The target was the UPF0342 protein DFQ01_14211 from Paenibacillus, or possibly one domain of it, and the binder was a nanobody. The site was largely helical, combining hydrophobic and polar side chains beside a short loop. All structures and effects described here were predicted, and none was measured.

Target sequence: MNVYDKAYELAKSLRESAEAQALQAAKRSVDGDPDAKRSLEGFMERQHMLQHQMMSGEEPSPGELEQMNKLYELLTLNPLISQYFEAERRFAVLFEDVNRILGEGLKSLLD

Starting nanobody, numbered sequentially along its chain: DVQLVESGGGLVQPGGSLRLSCAASESFSPHAPNAWYRQGPGEQRELVAVIMKLTGMFYADSVKGRFTISRDNAKNMVYLLMSNLRPEDTAVYYCNRGAGSPWGQGTQVTVSS

Predicted structure:
Amino acid sequence: MNVYDKAYELAKSLRESAEAQALQAAKRSVDGDPDAKRSLEGFMERQHMLQHQMMSGEEPSPGELEQMNKLYELLTLNPLISQYFEAERRFAVLFEDVNRILGEGLKSLLD
Amino acid sequence: DVQLVESGGGLVQPGGSLRLSCAASESFSPHAPNAWYRQGPGEQRELVAVIMKLTGMFYADSVKGRFTISRDNAKNMVYLLMSNLRPEDTAVYYCNRGAGSPWGQGTQVTVSS
């Protein structure tokens, strides 16, 4: 079996995971609530703007970091958004584990 | 409040390396920023590095190319890998989520021969 077949199998397993299914369901729930969808989109846009600022080398102020953390906390008061953030975190852990396994398997080659 | 505990400091020679760790009592969010600061003797606390998501990294000009911030969501840890250390990197290092969060005790890094 070649590497590409295994990569497609891995991608399928990730997509079919409980973590991915919970993430997809949580996203559909947010998208089905106009207020939750708008709030999450607004947060993501602010996050992108701050990320772009940092990648350009501009130092973020303590106030900007605080505002981002406070907005995150405010959004978690919405149960649909909170469920989405938790599902995303759990899927991120799974994805990080898969990447770690791949990295460990290639360690001697890439060192 | 989320409790943040810094560790990994110590005495190191110029050119050496250290990895600082920041442990949290609650899960870090990939969507919220985490930062390392430092305070040298008689100086104000200054921002060293910020991580947000996997790609949103900031570094102070004085540490660019030498320091790397990273996060391990499974272990609920944020790290600062410091390489090619210089005497001017001597400071107490703190992790924090931004202004308004409680500061921990920090971890001392001393760079001297």

Each design was made from the best so far, the incumbent, and compared with it. Replacements always refer to binder residues.

The first design combined M52->S in CDR2 with A99->H in CDR3. M52 had lain against target Q47, L50, Q51 and M54, and A99 against target P62. Following these replacements, the binder was predicted to bind far more weakly. No reliable pose emerged; serine was probably too short to fill the methionine's space.

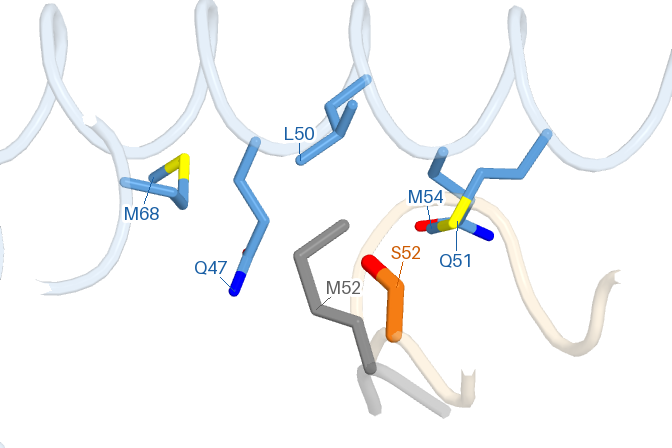
M52->S is overlaid on the earlier pose beside target Q47, L50, Q51 and M54, with the old side chain gray, the new orange and the target blue. Each close-up shows one of several predicted models, with close polar atoms joined by dashes; the text counts only contacts that most of the models share.

The second design paired H31->F in CDR1 with A99->N. H31 had packed against target F43, M44, F85 and E88 and hydrogen-bonded to Q47 and E88, while A99 met target P62. After these replacements, the modelled hold was far looser than the incumbent's. The pose was uncertain, but phenylalanine's inability to make side-chain hydrogen bonds offered one explanation.

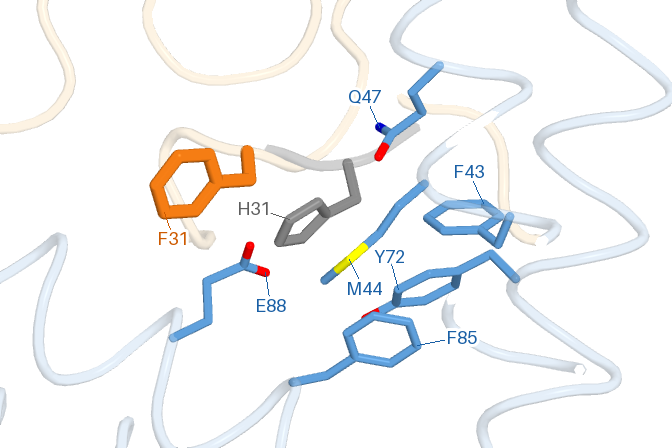
H31->F is shown with target F43, M44, Q47, Y72, F85 and E88.

Next came S27->T in CDR1, where serine grazed target R89, and V50->L in CDR2, where valine met target M54 and L65. What they produced was weaker predicted binding. T27 packed on target R89 and L50 additionally reached target P60, but binder P33 and R97 lost backbone hydrogen bonds to target N69. The added bulk may have disturbed the fit.

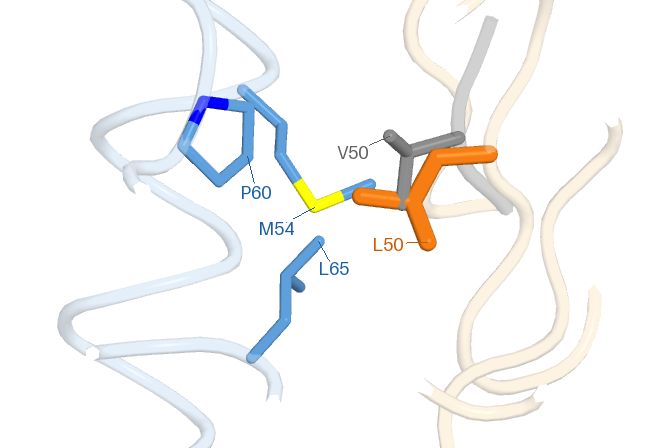
V50->L is shown with target M54, P60 and L65.

P33->Q altered a CDR1 proline resting on target L65, M68 and N69, and T55->N a CDR2 residue skimming target Q51 and M55. With both in place, the model fell far short of the incumbent. N55 remained peripheral, whereas Q33 kept only target N69, implicating the lost hydrophobic packing.

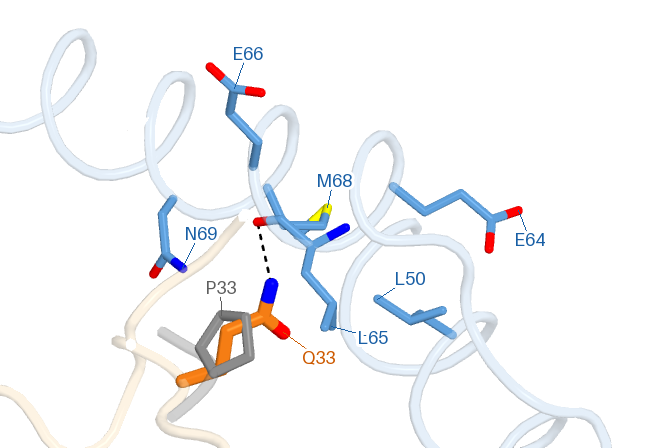
P33->Q is shown with target L65, M68 and N69.

The fifth design joined S27->F, at the edge of target R89, to F58->L in CDR2, where phenylalanine covered target M54 and the G57 to P60 loop. Following these replacements, predicted binding was much weaker. No dependable pose was found, though leucine plausibly offered the loop too little flat surface.

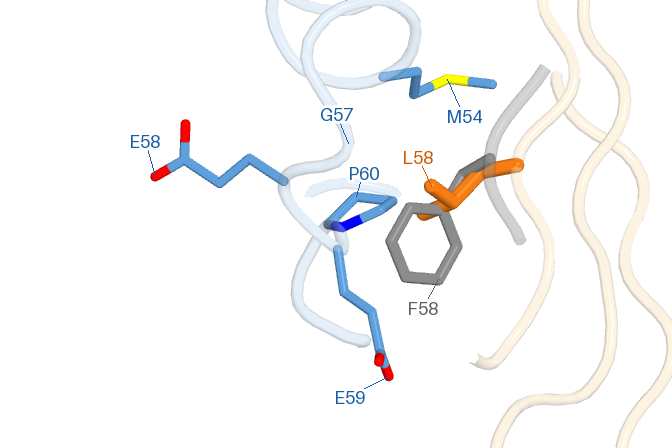
F58->L is shown with target M54 and G57 to P60.

F58->G removed that same ring, while R97->K changed a CDR3 residue that packed on target N69 and bonded to it through the backbone. After both, the binder was expected to hold far more loosely. The complex could not be placed with confidence; glycine presumably left the loop uncovered.

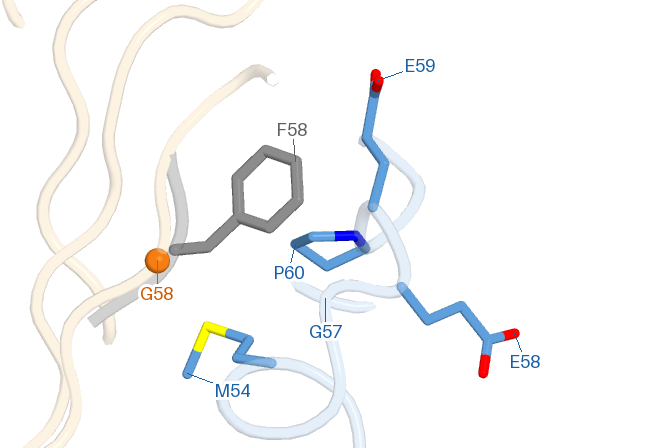
F58->G is overlaid on the earlier pose beside target M54 and G57 to P60.

Within CDR1, S29->Y replaced a serine hydrogen-bonded to target Y72, and H31->A the histidine spanning target F43, M44, Q47, F85 and E88. The computed result was much weaker binding. No convincing pose formed. Losing the histidine's packing and polar groups was a likely cause, although tyrosine's bulk may have contributed.

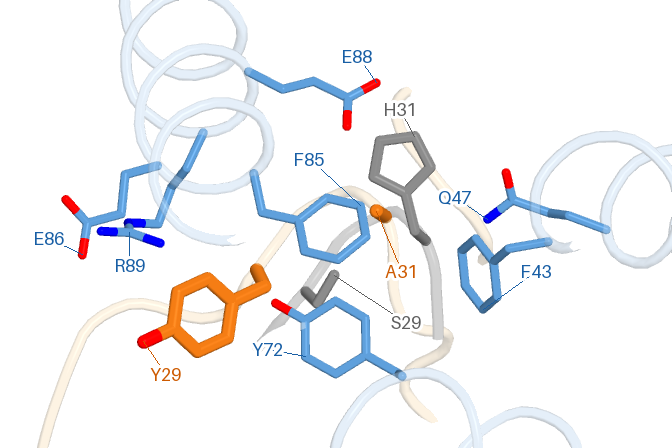
H31->A and S29->Y are shown with target F43, Q47, Y72, F85 and E88.

The eighth design carried G56->R, at a CDR2 position brushing target Q51 and M54, and R97->L, opposite target N69. With these in place, the binder was predicted to underperform the incumbent. R56 packed on target Q51 and M55, but L97 found no lasting contact, suggesting that leucine suited this polar region poorly.

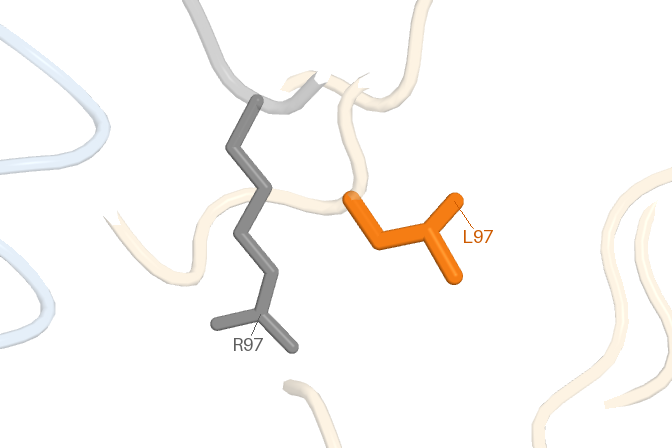
R97->L is shown with the old binder overlaid on the new pose and no target residue near enough to draw.

S29->K and F58->N then replaced the partners of target Y72 and the target loop, respectively. Following them, modelled binding was far weaker. The pose shifted: N58 moved to target Q51 and M55, K29 only grazed target N69, and binder H31 lost target M44 and E88. The ring had perhaps helped to orient the whole nanobody.

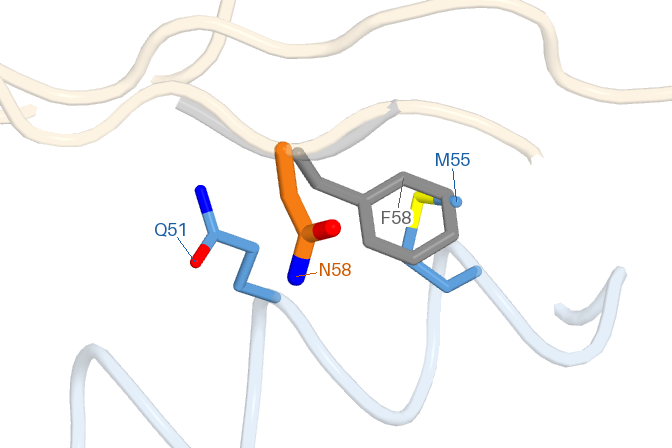
F58->N is shown with target Q51 and M55, the old binder overlaid on the new pose.

The tenth design combined K53->G, removing a CDR2 side chain that lay on target Q47, with F58->W over the target loop. After these replacements, the predicted hold was tighter, and this design became the incumbent. W58 preserved the ring's packing and added hydrogen bonds to the backbone of target G57 and E58, while binder M52 gained a backbone bond to target Q51. Tryptophan's broad face and NH donor probably suited the loop, although G53, itself hardly in contact, may have helped.

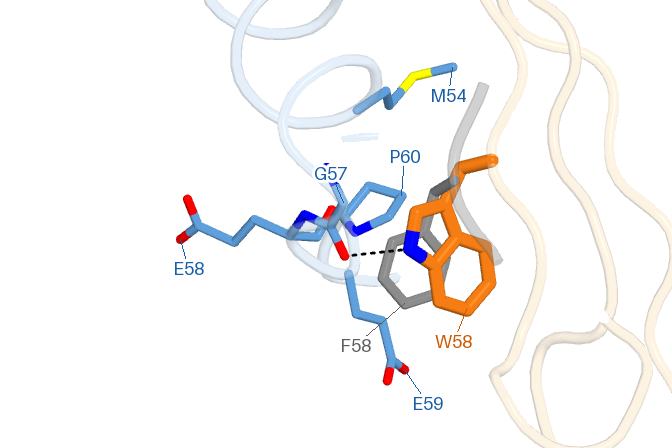
F58->W is shown with target M54 and G57 to P60.

S29->D and P30->A followed in CDR1, at residues resting on target Y72 and R89, respectively. They produced tighter predicted binding and were carried forward. D29 reached target F85 as well as Y72, and A30 skimmed target Q47. Binder H31 gained target Y72 and binder M52 gained target M68, although two backbone bonds to target N69 disappeared. Removing proline may have let CDR1 settle differently.

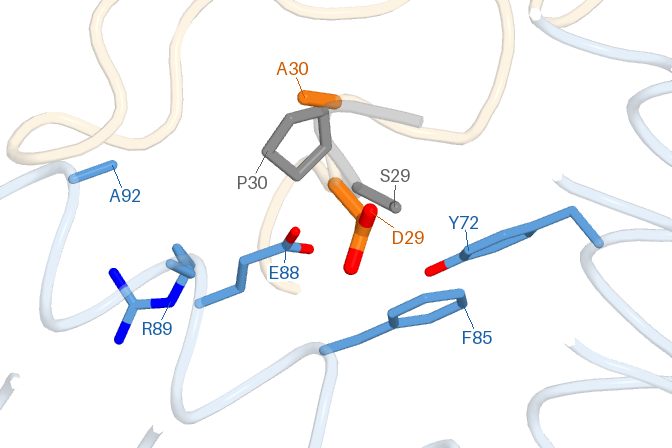
S29->D and P30->A are shown with target Y72, F85, E88 and R89.

W58->K replaced the ring bonded to the target loop, and A99->Y a residue now just brushing target E66. With both in place, the model lagged far behind the incumbent. The pose moved, K58 turning to target M55 and Y99 lodging against target F43, L50, M68 and N69. This extensive new packing apparently could not offset the displaced interface.

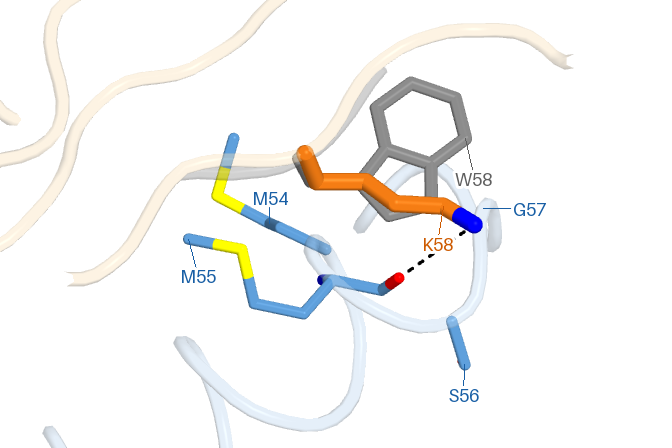
W58->K is shown with target M54 to G57, the old binder overlaid on the new pose.

P33->L changed the proline on target M68 and N69, and G98->I a CDR3 glycine marginally touching target L65 and E66. Following these replacements, predicted binding was much weaker. L33 kept only target M68. I98 engaged target L65 and N69, but binder A32 and framework L47 lost contacts, so the larger side chains may have pried the surfaces apart.

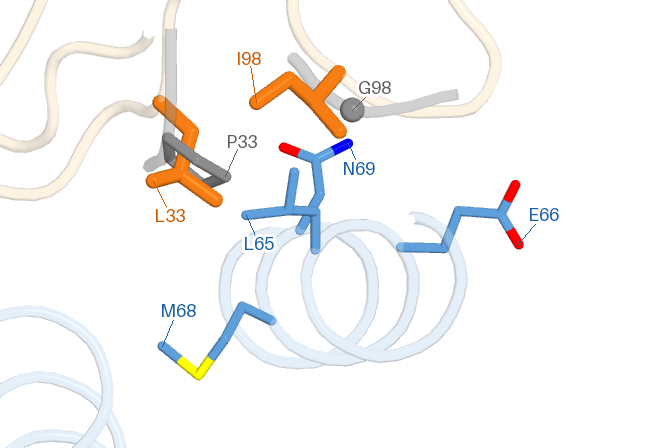
P33->L and G98->I are shown with target L65, E66, M68 and N69.

T55->I, at the fringe of target M55, was paired with R97->L, where arginine lay on target N69. After both, the computed hold was looser than the incumbent's. I55 packed on target M55, but L97 again lacked a stable partner, and binder H31 lost a hydrogen bond to target Q47. The recurrence cast suspicion on leucine without isolating it.

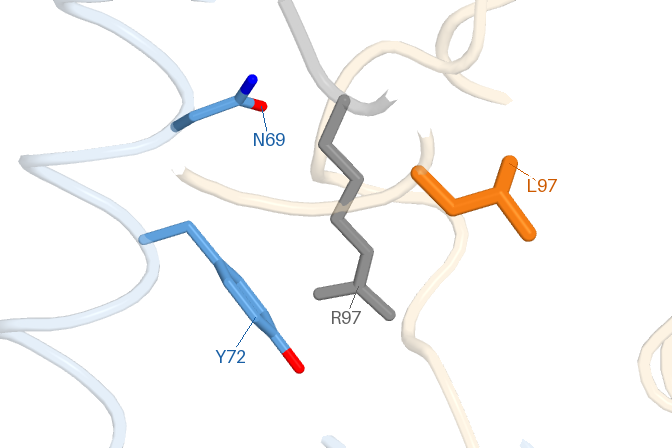
R97->L is shown with target N69 and Y72.

D29->S restored serine where aspartate met target Y72 and F85, while A30->Q lengthened a residue grazing target Q47. The modelled result was tighter binding and a new incumbent. S29 retained target Y72, and Q30 hydrogen-bonded to target E88 and, through its backbone, to Q47. Binder R97 also formed a salt bridge with target E73. Glutamine's reach and neutral amide plausibly suited this acidic spot.

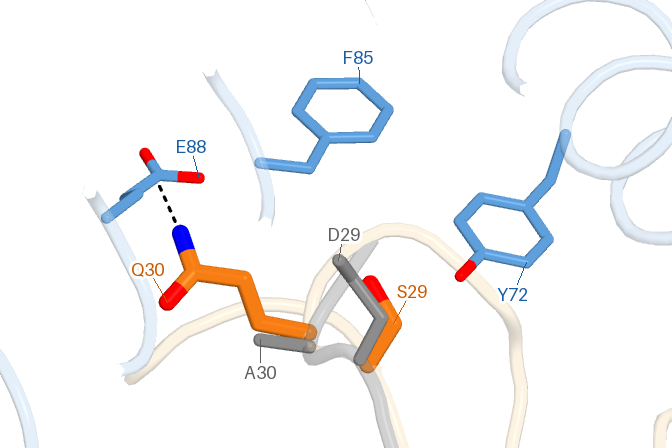
D29->S and A30->Q are shown with target Y72, F85 and E88.

H31->L replaced the histidine bonded to target Q47 and E88, and A32->F its neighbour on target Y72. With these in place, the binder was expected to underperform the incumbent. F32 spread over target F43, M68, Y72 and F85, but L31 lost target M44, Y72 and the side-chain hydrogen bonds. Extra hydrophobic contact seemingly did not compensate.

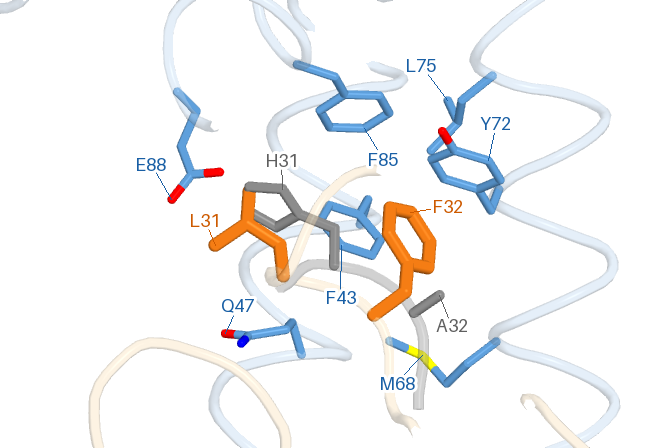
H31->L and A32->F are shown with target F43, Q47, M68, Y72, F85 and E88.

The best design overall was the fifteenth, carrying P30->Q, K53->G and F58->W. It was predicted to bind far better than the starting nanobody, with a confidently modelled interface.

Final sequence: DVQLVESGGGLVQPGGSLRLSCAASESFSQHAPNAWYRQGPGEQRELVAVIMGLTGMWYADSVKGRFTISRDNAKNMVYLLMSNLRPEDTAVYYCNRGAGSPWGQGTQVTVSS

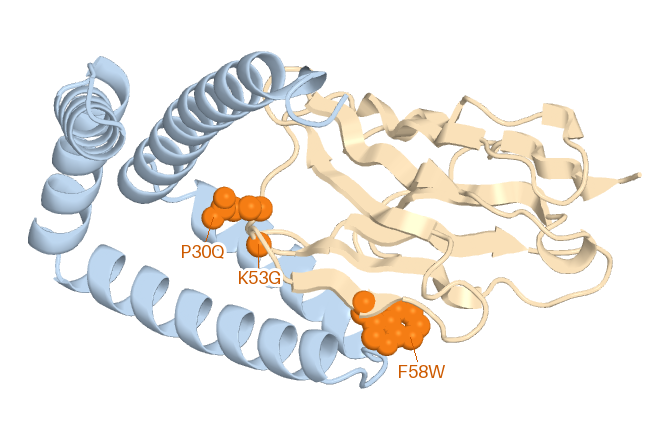
The final complex is shown with the target pale blue, the binder pale orange and the side chains differing from the start as orange spheres.

Because replacements came in pairs, individual preferences remained inferences. The predictions favored histidine at binder position 31, packing among target F43, M44, Y72 and F85 while bonding to Q47 and E88, with glutamine beside it at 30. They favored a large aromatic with a hydrogen-bond donor at 58 for target M54 and the adjoining loop. Between these anchors, the binder was best served by long, hydrophobic M52 against target Q47 to M54, and compact P33 and V50 near target L65. Binder R97 supplied reach and positive charge for target N69 and E73, while the unaltered framework N73 and A74 met target E96 and V93. The predictions argued against losing the ring at 58, exchanging H31 or R97 for nonpolar residues, shortening M52, and adding bulk at 32, 33, 50, 98 or 99, even where it created new contacts.